# Binder design notes: 4Fe-4S ferredoxin-type domain-containing protein

The target is a 4Fe-4S ferredoxin-type domain-containing protein from Pseudomonadota, and the binder is a 93-residue minibinder.

Target sequence: MKYAITDKCVGCHACLLVCPSNAVFADPDNPKQFMIHPRRCTGCEDKFADPQCASICPVEEAIVNESAMAVNPLGSLTGIELRREC

Starting binder, the first parent: QHHFHLFSEEELRKRIFSIEEIEEQFRLLREEALKSPRERVEAFGRLLVLFQNPNFQKYLKELYGEEQAKEIIKALKRGLKRMRRKLIKELNQ

Predicted complex (target, then binder):
Amino acid sequence: MKYAITDKCVGCHACLLVCPSNAVFADPDNPKQFMIHPRRCTGCEDKFADPQCASICPVEEAIVNESAMAVNPLGSLTGIELRREC
Amino acid sequence: QHHFHLFSEEELRKRIFSIEEIEEQFRLLREEALKSPRERVEAFGRLLVLFQNPNFQKYLKELYGEEQAKEIIKALKRGLKRMRRKLIKELNQ
């Protein structure tokens, strides 16, 4: 299973730090945006119970699975006050 | 390879880092976190300290504004603590 980073990414570097297969990289033209190399992503399943990038990501809907479903859907990170600033 | 080696938690908490120094510490911590589950636990501890470093927080504030950066840092710390706790439980089995 593979994961991807959406345009909700904020460039905090955290997913890069925790990825066990070194699949995360910064967009060279936009260092505020990170991406996952699909050939390097292993889905973490043979080393960890959960995808490590999604486990640390602070932004709902920034990490999606192969079905384009958010691993951290809206409301799942409870207490993330980014939504309250509107 | 440079004069930048992996700093202790105390150094990470106190040291004023340039952006380049922060990036190098991130690279070194990522490498440590890949070595073994025990070293990953230790690297996550250092990463928690680095997330509280004023220069890293300033970098996030420039990207997000002050209020959002605080919430991002809070969420990062919560996620990292949760991941670290799970890993410690696995090591104790």
């Amino acid at each position: 299973m593979k994961y991807a980073i959406t345009d909700k990414c904020v460039g905090c570097h955290a997913c890069l730090l925790v990825c066990p297969s070194n699949a995360v990289f910064a967009d060279p033209d936009n260092p505020k945006q990170f991406m996952i190399h699909p050939r390097r992503c292993t889905g973490c399943e043979d080393k960890f119970a959960d995808p490590q990038c999604a486990s640390i990501c602070p932004v709902e809907e920034a990490i999606v699975n192969e079905s384009a479903m958010a691993v951290n859907p809206l409301g799942s990170l409870t207490g993330i006050e980014l939504r309250r600033e509107c | 390879q440079h004069h930048f080696h992996l700093f202790s938690e105390e150094e990470l908490r106190k040291r004023i880092f340039s952006i380049e120094e922060i990036e190098e510490q991130f690279r070194l911590l990522r490498e440590e976190a890949l070595k073994s589950p025990r070293e990953r636990v230790e690297a996550f501890g250092r990463l928690l300290v680095l997330f509280q470093n004023p220069n890293f927080q300033k970098y996030l504030k420039e990207l997000y504004g002050e209020e959002q950066a605080k919430e991002i840092i809070k969420a990062l710390k919560r996620g990292l603590k949760r991941m670290r706790r799970k890993l410690i439980k696995e090591l104790n089995q």

Every structure, contact and binding effect described here is a computational prediction; none has been measured.

## Candidate 1: Phe44 to Leu and Met83 to Glu

This candidate changes two binder residues that share a target neighbor. Phe44, on helix 3, packs against the target's Val18. Met83, on helix 5, lies across Val18, Gln52, Ser55 and Ile56 of the target. The first replacement trades an aromatic ring for a smaller branched chain; the second puts a negative charge where a flexible, apolar side chain was.

The pair is computed to be unfavorable, and the parent stays as it was. The model gives no reliable placement for either new side chain, so there are no new contacts to read. A plausible reason is that a charged Glu suits the apolar side chains of Val18 and Ile56 poorly, but the two replacements were made together and their shares cannot be separated.

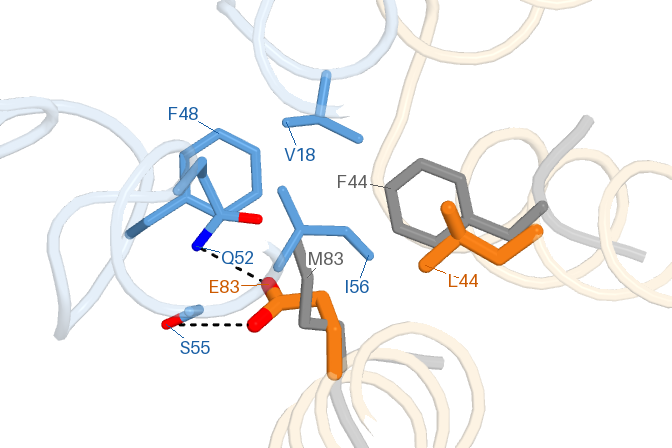
Close-up of Phe44 to Leu and Met83 to Glu, with the old side chains gray, the new ones orange and target residues Val18, Phe48, Gln52, Ser55 and Ile56 blue. These views use one predicted model apiece and draw its polar contacts as dashes; the discussion ignores those that don't recur across predictions.

## Candidate 2: Leu63 to Gln and Glu67 to Lys

Leu63 sits on helix 4 of the binder and packs against the target's Lys32. Glu67, at the start of helix 5, has no lasting contact with the target. One replacement makes an apolar side chain polar, and the other reverses a charge.

Predicted affinity is essentially unchanged, so the parent is kept. Gln63 still packs on the target's Lys32 and adds a hydrogen bond to it, while Lys67 remains free of the target. The new hydrogen bond probably brings little net gain because Lys32 is a charged side chain that water can also satisfy.

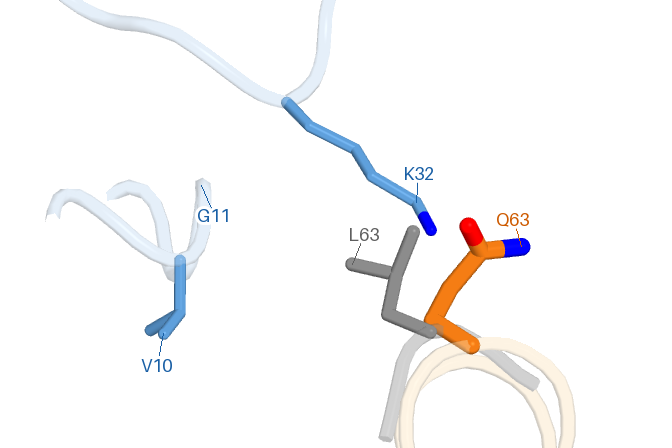
Close-up of Leu63 to Gln, with target residues Val10, Gly11 and Lys32.

## Candidate 3: Phe4 to Tyr and Arg30 to His

Phe4 lies in the loop at the start of the binder, away from the target. Arg30, on helix 2, is much more involved: it packs on the target's Leu16, Leu17 and Asn22 and hydrogen-bonds to Asn22. His is shorter than Arg, though it can still form hydrogen bonds.

The pair is predicted to be tolerated, with no real change in binding, and the parent does not change. His30 keeps its packing on the target's Leu17 and hydrogen-bonds to the backbone of Cys19, but it no longer reaches Leu16 or Asn22. Elsewhere, the binder's Ile72 moves from the target's Pro58 to Val10. The likely reading is an even trade, in which one polar contact replaces another. Tyr4 still touches nothing on the target.

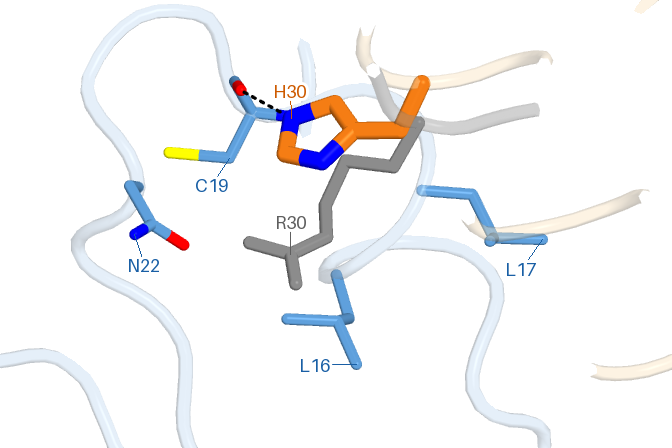
Close-up of Arg30 to His, with target residues Leu16, Leu17, Cys19 and Asn22.

## Candidate 4: Phe56 to Met

Phe56 is on helix 4 of the binder and only grazes the target's Cys12. Met is also apolar, but it is flexible and has no ring.

The replacement is predicted to bind about as well as the parent, which is retained. Met56 makes no lasting contact, and the whole binder settles slightly differently. The binder's Arg30 gains a hydrogen bond to the backbone of target Cys19 but leaves Leu16, and the binder's Leu76 reaches the target's Ala14. In exchange, Leu63 and Tyr64 of the binder lose their packing on Lys32 and Val10. With gains and losses on both sides, the shift plausibly comes out even.

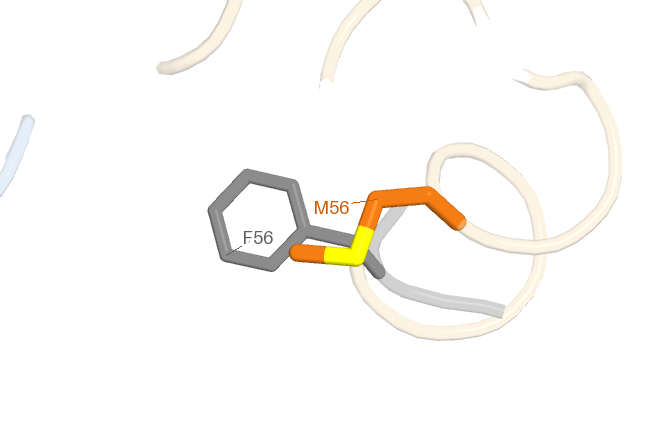
Close-up of Phe56 to Met, with the old binder laid onto the new pose; no target residue is close enough to be drawn.

## Candidate 5: Phe26 to Met and Arg30 to Leu

Both positions are on helix 2 of the binder. Phe26 packs against the target's His13 and Leu17. Arg30 covers Leu16, Leu17 and Asn22 of the target and hydrogen-bonds to Asn22. The replacements remove an aromatic ring from the first position and a positive, hydrogen-bonding group from the second.

Together they are predicted to bind worse, and the parent carries on. No dependable pose comes out of the model, so the new contacts are unknown. Leu30 cannot form the side-chain hydrogen bond that Arg30 made to Asn22, which may be part of the cost; the loss of the ring at position 26 may be another part. This candidate does not say which matters more.

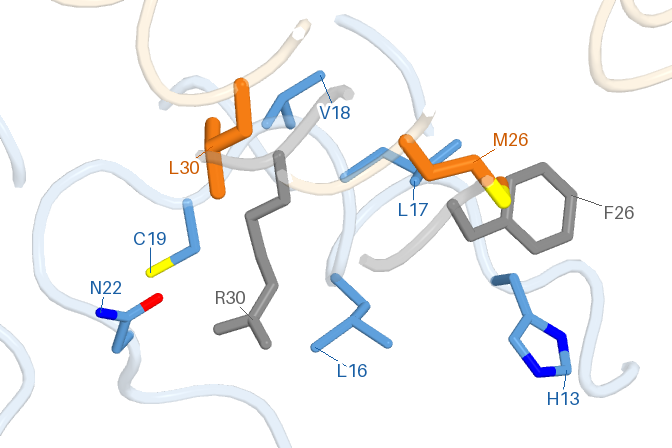
Close-up of Phe26 to Met and Arg30 to Leu, with target residues His13, Leu16, Leu17, Val18, Cys19 and Asn22.

## Candidate 6: Phe44 to Tyr

Position 44 on helix 3 comes up again, this time alone. Phe44 packs against the target's Val18. Tyr keeps the aromatic ring and adds a hydroxyl group.

Predicted affinity is lower, and the parent keeps Phe44. Tyr44 still packs on the target's Val18, so that contact is not what disappears. What does go is a neighboring hydrogen bond, between the binder's Arg40 and the target's Gln52. The added polar group may disturb this closely fitted area, although the contacts alone do not prove it.

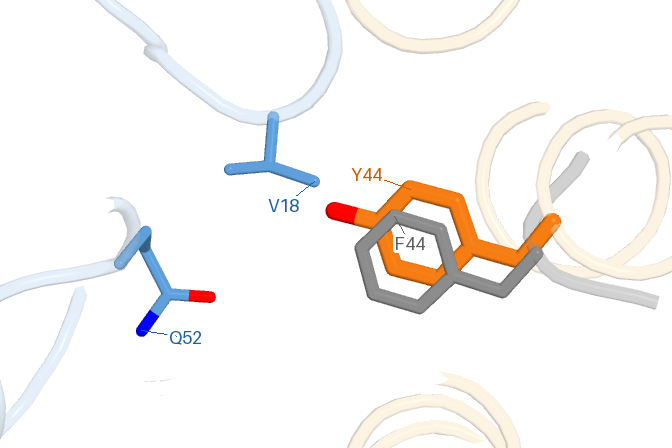
Close-up of Phe44 to Tyr, with target residues Val18 and Gln52.

## Candidate 7: Phe56 to His and Leu76 to Phe

Phe56, on helix 4, has only a slight contact with the target's Cys12. Leu76, on helix 5, packs on the target's Cys12 and Pro58. One replacement swaps a ring for a more polar ring, and the other puts a larger aromatic side chain into the interface.

The result is computed to be neutral, and the parent is not replaced. Phe76 spreads over Cys12, His13, Ala14 and Leu17 of the target but gives up Pro58, while His56 makes no lasting contact. The pose shifts too: the binder's Tyr64, Gln68 and Ile72 pick up the target's Pro31, Lys32 and Gly11, while Arg30, Leu63 and Tyr64 let go of Leu16, Lys32 and Val10. The larger ring's extra contacts are probably offset by those lost as the binder moves.

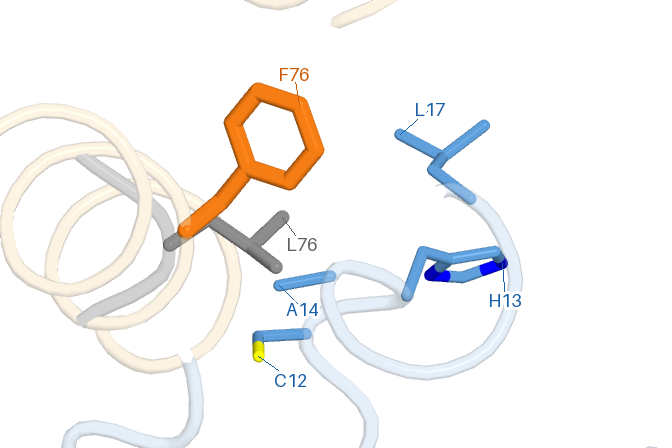
Close-up of Leu76 to Phe, with the old binder laid onto the new pose and target residues Cys12, His13, Ala14 and Leu17.

## Candidate 8: Arg40 to Gln

Arg40 is on helix 3 of the binder. Its side chain hydrogen-bonds to the backbone of the target's Val18 and to Gln52, and it packs on Phe48. Gln can also hydrogen-bond, but it is shorter and uncharged.

This single replacement is predicted to be damaging, and the parent retains Arg40. The candidate has no well-defined pose, so what Gln40 does at the interface cannot be stated. The likely explanation is reach: a shorter side chain would struggle to serve Val18, Phe48 and Gln52 at once.

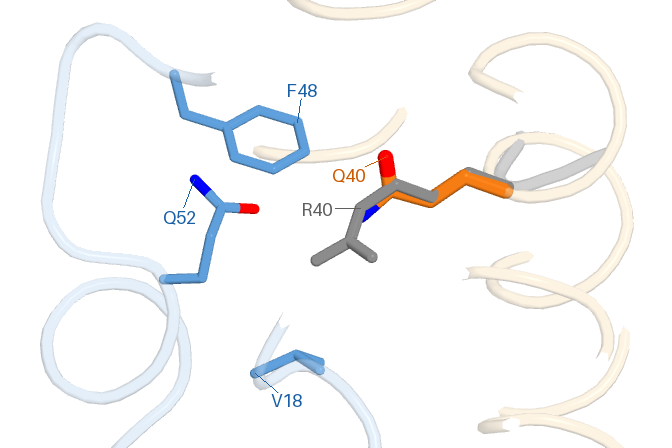
Close-up of Arg40 to Gln, with the variant laid onto the earlier design's pose and target residues Val18, Phe48 and Gln52.

## Candidate 9: Phe44 to Asn

Here the binder's Phe44, which rests on the target's Val18, becomes Asn. The new side chain is smaller, polar and not aromatic.

The candidate is predicted to bind more weakly, so Phe44 remains in the parent. The model does not commit to a placement for Asn44. A small polar group is a poor substitute for an apolar ring beside Val18, which probably accounts for the loss.

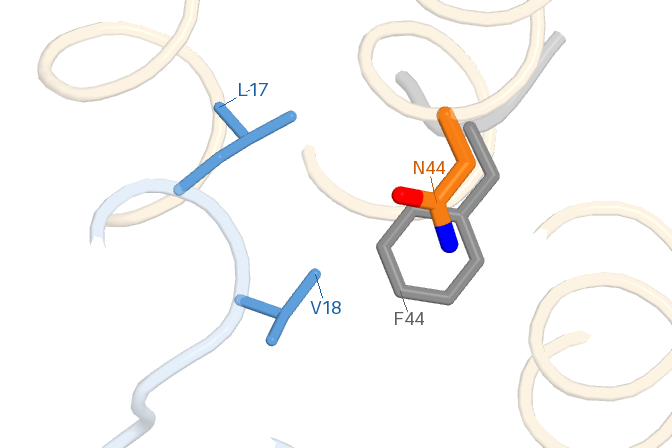
Close-up of Phe44 to Asn, with target residues Leu17 and Val18.

## Candidate 10: Leu47 to Phe and Arg78 to Phe

Leu47, on helix 3 of the binder, packs on the target's Leu17. Arg78, on helix 5, only brushes the target's Leu77 and Thr78. Both become Phe, which enlarges an apolar side chain in one place and removes a positive charge in the other.

No meaningful change in predicted affinity follows, and the parent stands. Phe47 keeps the contact with the target's Leu17, and Phe78 packs on Glu81. The binder also shifts: Tyr64 moves from the target's Val10 to His13, Gln68 hydrogen-bonds to the backbone of Val10, Ile72 exchanges Pro58 for Cys12, and Leu63 leaves Lys32. Phe78 gains a contact, but an apolar ring beside a charged Glu is unlikely to contribute much.

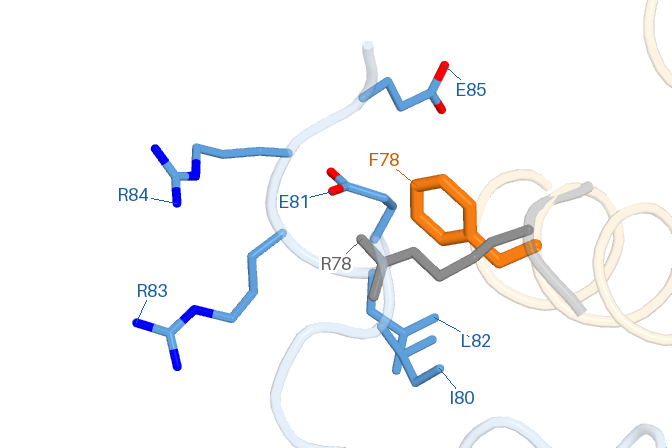
Close-up of Arg78 to Phe, with the old binder laid onto the new pose and target residues Ile80, Glu81, Leu82, Arg83, Arg84 and Glu85.

## Candidate 11: Phe26 to Leu and Leu87 to Asn

Phe26, on helix 2, packs on His13 and Leu17 of the target. Leu87, near the end of helix 5, has a marginal contact with the target's Phe48. The first replacement stays apolar but loses the ring; the second turns an apolar side chain polar.

The pair is computed to be unfavorable, and the parent is unchanged. Neither new residue can be placed with confidence. Since Phe26 had the more substantial contacts, losing its ring is a reasonable suspect, but Leu87 to Asn was never tested alone and may contribute.

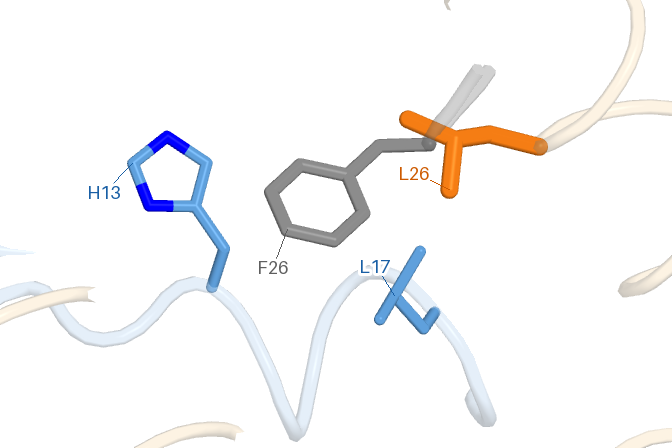
Close-up of Phe26 to Leu, with target residues His13 and Leu17.

## Candidate 12: Ala33 to Lys and Glu67 to Leu

Ala33 is on helix 2 of the binder, just within touch of the target's Leu17. Glu67, on helix 5, makes no lasting contact. The replacements put a long charged side chain at the first position and an apolar one at the second.

Predicted binding stays level with the parent, which is kept. Neither Lys33 nor Leu67 settles against the target. The binder's Ile72 gains packing on the target's Val10, while Arg30 loses its hydrogen bond to Asn22. Both positions probably lie far enough out for their side chains to point into solvent.

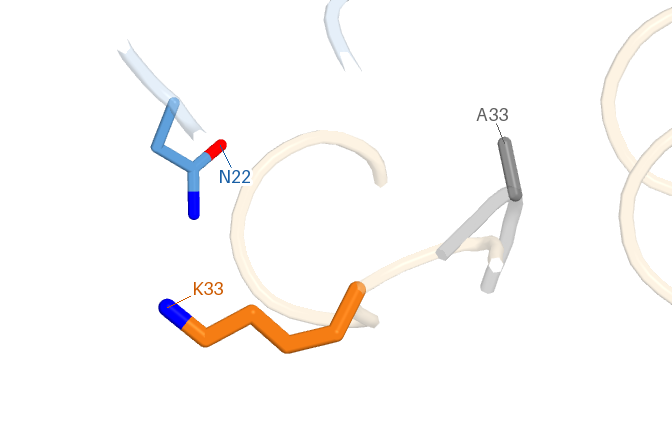
Close-up of Ala33 to Lys, with the old binder laid onto the new pose and target residue Asn22.

## Candidate 13: Glu67 to Asp and Arg78 to Gln

Both positions are on helix 5. Glu67 has no lasting target contact, and Arg78 lightly touches the target's Leu77 and Thr78. Asp keeps the negative charge on a shorter side chain, while Gln gives up Arg's positive charge.

The candidate is predicted to perform like the parent, so nothing is carried forward. Asp67 stays clear of the target, and Gln78 retains only a faint touch on Thr78. Other binder residues rearrange: Tyr64 hydrogen-bonds to the backbone of target Gly11 and packs on Lys32, Ile72 trades Pro58 for Val10, and Met83 loses Val18 and Gln52. Neither replaced side chain had much contact to lose, which fits the flat result.

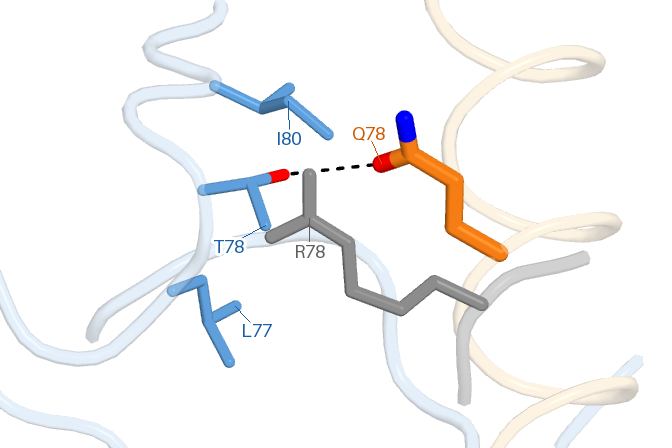
Close-up of Arg78 to Gln, with target residues Leu77, Thr78 and Ile80.

## Candidate 14: Phe7 to Leu

Phe7 is in the binder's opening loop and has no lasting contact with the target. Leu is smaller and still apolar.

The replacement is predicted to be tolerated, with binding about equal, and the parent keeps Phe7. Leu7 makes no target contact either. The simplest inference is that this position lies outside the interface and tolerates a modest change in size.

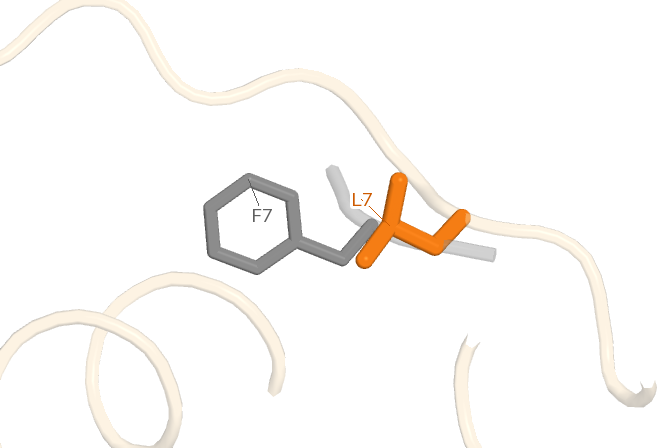
Close-up of Phe7 to Leu; no target residue is close enough to be drawn.

## Candidate 15: Arg30 to His and Gly79 to Asn

Arg30, on helix 2, packs on the target's Leu16, Leu17 and Asn22 and hydrogen-bonds to Asn22. Gly79, on helix 5, has no side chain and barely meets the target's Ser55. His shortens the first position, while Asn gives the second a small polar side chain.

The pair is predicted to bind better, and this candidate becomes the new parent. Asn79 hydrogen-bonds to the backbone of target Ile56 and Cys57 and packs on Ile56. His30 contacts Leu17 and Asn22 and hydrogen-bonds to Asn22 and to the backbone of Cys19. The binder's Phe51 and Tyr64 gain Leu17 and Lys32, while Ile72 loses Pro58. Asn79 supplies polar contacts that Gly could not make with a side chain, a likely source of the gain. His30 brought no clear change when paired with Tyr4, but Asn79 has not been tested alone, so the credit stays shared.

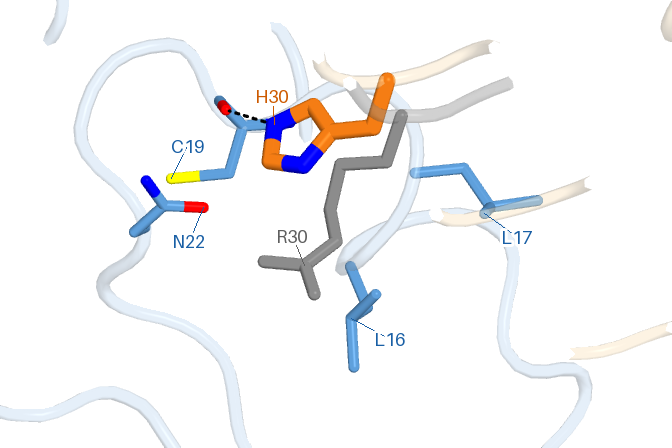
Close-up of Arg30 to His, with target residues Leu16, Leu17, Cys19 and Asn22.

## Candidate 16: Phe44 to Ala

In the new parent, the binder's Phe44 still packs on the target's Val18. Ala cuts the side chain back to a single methyl group.

This is predicted to be severely damaging, with much lower affinity, and the parent keeps Phe44. The model finds no convincing pose for the candidate. Ala is apolar, so polarity is not the issue here; the missing bulk beside Val18 probably is.

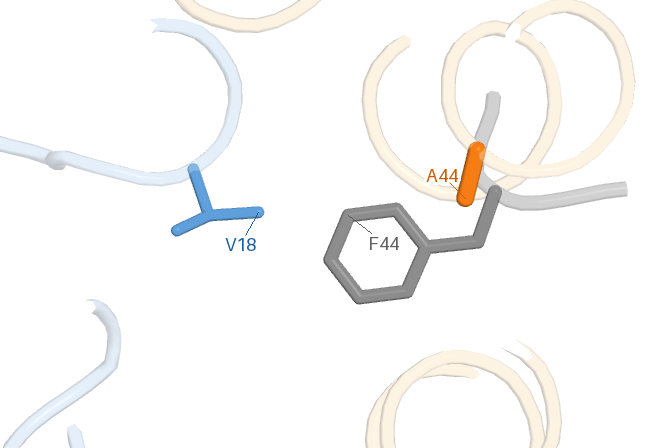
Close-up of Phe44 to Ala, with target residue Val18.

## Candidate 17: Arg78 to Lys

In the current parent, Arg78 on helix 5 hydrogen-bonds to the target's Thr78. Lys keeps the positive charge but carries a different end group.

The predicted affinity hardly moves, and the parent remains in place. Lys78 has only a passing contact with the target's Thr78, without the hydrogen bond. That bond therefore seems to add little, perhaps because it sits where water can compete.

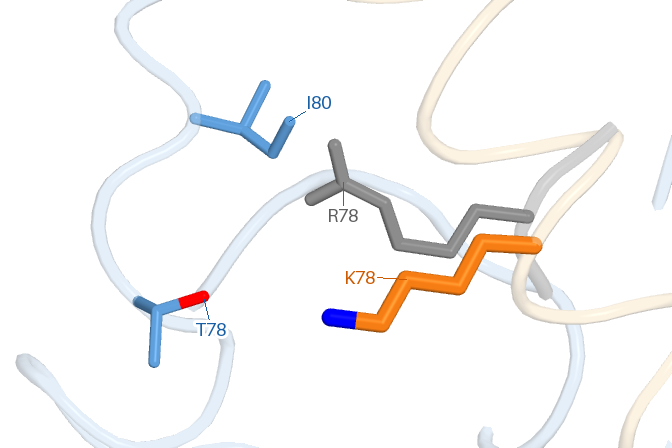
Close-up of Arg78 to Lys, with target residues Thr78 and Ile80.

## Candidate 18: Tyr64 to Asn

Tyr64, on helix 4 of the binder, hydrogen-bonds to the backbone of the target's Val10 and Gly11 and packs on Val10 and Lys32. Asn is much smaller and has no ring, but it is polar.

The replacement is predicted to be strongly advantageous, with far tighter binding, and it enters the parent. Asn64 keeps the hydrogen bond to the backbone of target Val10, still packs on Val10 and hydrogen-bonds to Lys32. Nearby, the binder's Tyr59 now packs on the target's His13 and hydrogen-bonds to the backbone of Gly11, while Leu60 packs on Cys12. The smaller side chain may leave room for these neighbors to come closer. As the only replacement in this candidate, it accounts for the whole predicted gain.

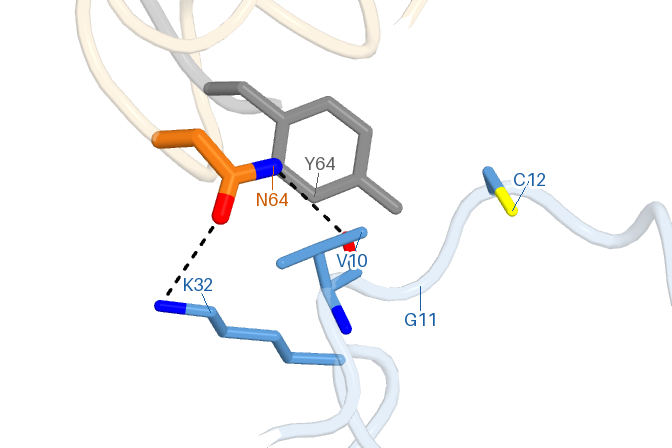
Close-up of Tyr64 to Asn, with target residues Val10, Gly11, Cys12 and Lys32.

## Candidate 19: Leu34 to Met and Asn53 to Gln

Leu34, on helix 2, packs on the target's Pro20. Asn53 is in a binder loop with no lasting target contact. Met is more flexible than Leu, and Gln is slightly longer than Asn.

The two together are predicted to bind more tightly, and the candidate becomes the parent. Met34 still packs on the target's Pro20, and Gln53 still touches nothing. Among the neighbors, His30 gains the target's Leu16 and Leu76 gains Ala14, while Phe51 loses Ala14 and Ile72 loses Pro58. Met's flexibility may help helix 2 fit, but the contacts do not clearly explain the improvement, and the two replacements are not separated.

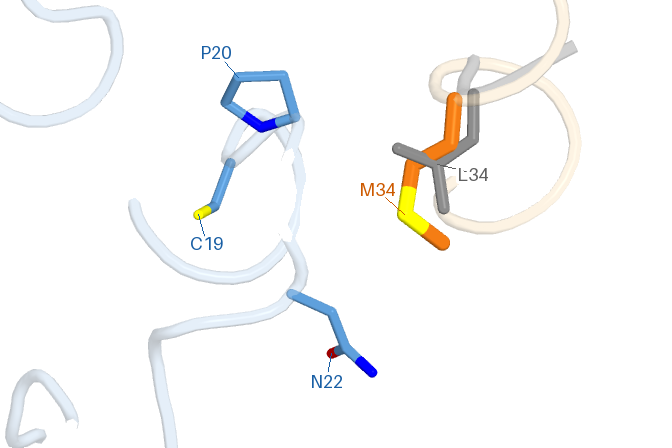
Close-up of Leu34 to Met, with target residues Cys19, Pro20 and Asn22.

## The final design

Candidate 19 is the overall best and is predicted to bind far better than the starting design. It carries five replacements: Arg30 to His, Leu34 to Met, Asn53 to Gln, Tyr64 to Asn and Gly79 to Asn.

Final binder sequence: QHHFHLFSEEELRKRIFSIEEIEEQFRLLHEEAMKSPRERVEAFGRLLVLFQQPNFQKYLKELNGEEQAKEIIKALKRNLKRMRRKLIKELNQ

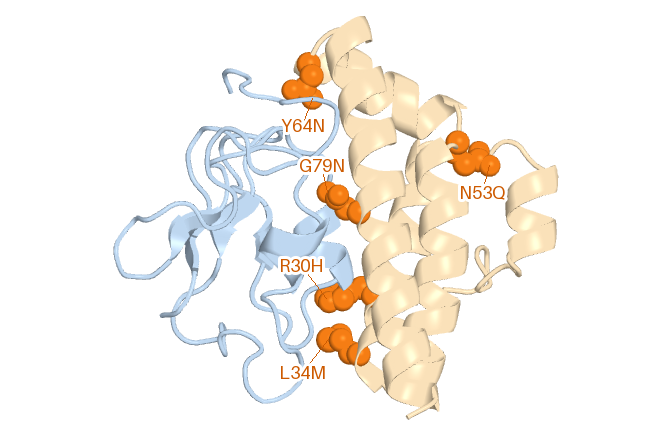
The whole final complex, with the target in pale blue, the binder in pale orange and the side chains that differ from the start shown as orange spheres.

## What this target wants from a binder

The predictions favor a binder that combines apolar packing with well-placed polar side chains. The clearest demand is at position 44, beside the target's Val18. Phe is preferred there: Tyr, Asn and Ala are each predicted to be worse on their own, and Leu fared worse alongside Met83 to Glu. Both bulk and an apolar character seem to matter. Position 26, against the target's His13 and Leu17, also appears to favor Phe, although Met and Leu were tried only with other replacements.

Position 40 favors a long, positively charged Arg that can reach the target's Val18 backbone, Phe48 and Gln52; Gln is predicted to be a poor substitute. Position 64 favors a compact polar side chain, with Asn far ahead of Tyr beside Val10 and Lys32. Asn at position 79 can reach the backbone of target Ile56 and Cys57, but its benefit was seen only together with His30. His30 itself looks acceptable, while Leu30 appeared only in a losing pair. Met34 against the target's Pro20 is promising, with the same reservation about its partner, Gln53.

Position 83 is best left as Met near Val18 and Ile56, since Glu there was part of a losing pair. Lys86, which forms a salt bridge with the target's Asp50, was never varied, so its importance is untested.

Other positions offer more freedom. Replacements at 56, 67 and 78 repeatedly left the prediction about level, and so did those tried at 4, 7, 33, 47, 63 and 76. What the predictions advise against is shrinking or adding polarity at Phe44, shortening Arg40, and assuming that a larger side chain or an extra contact must help: the largest predicted gain from a single replacement came from making position 64 smaller.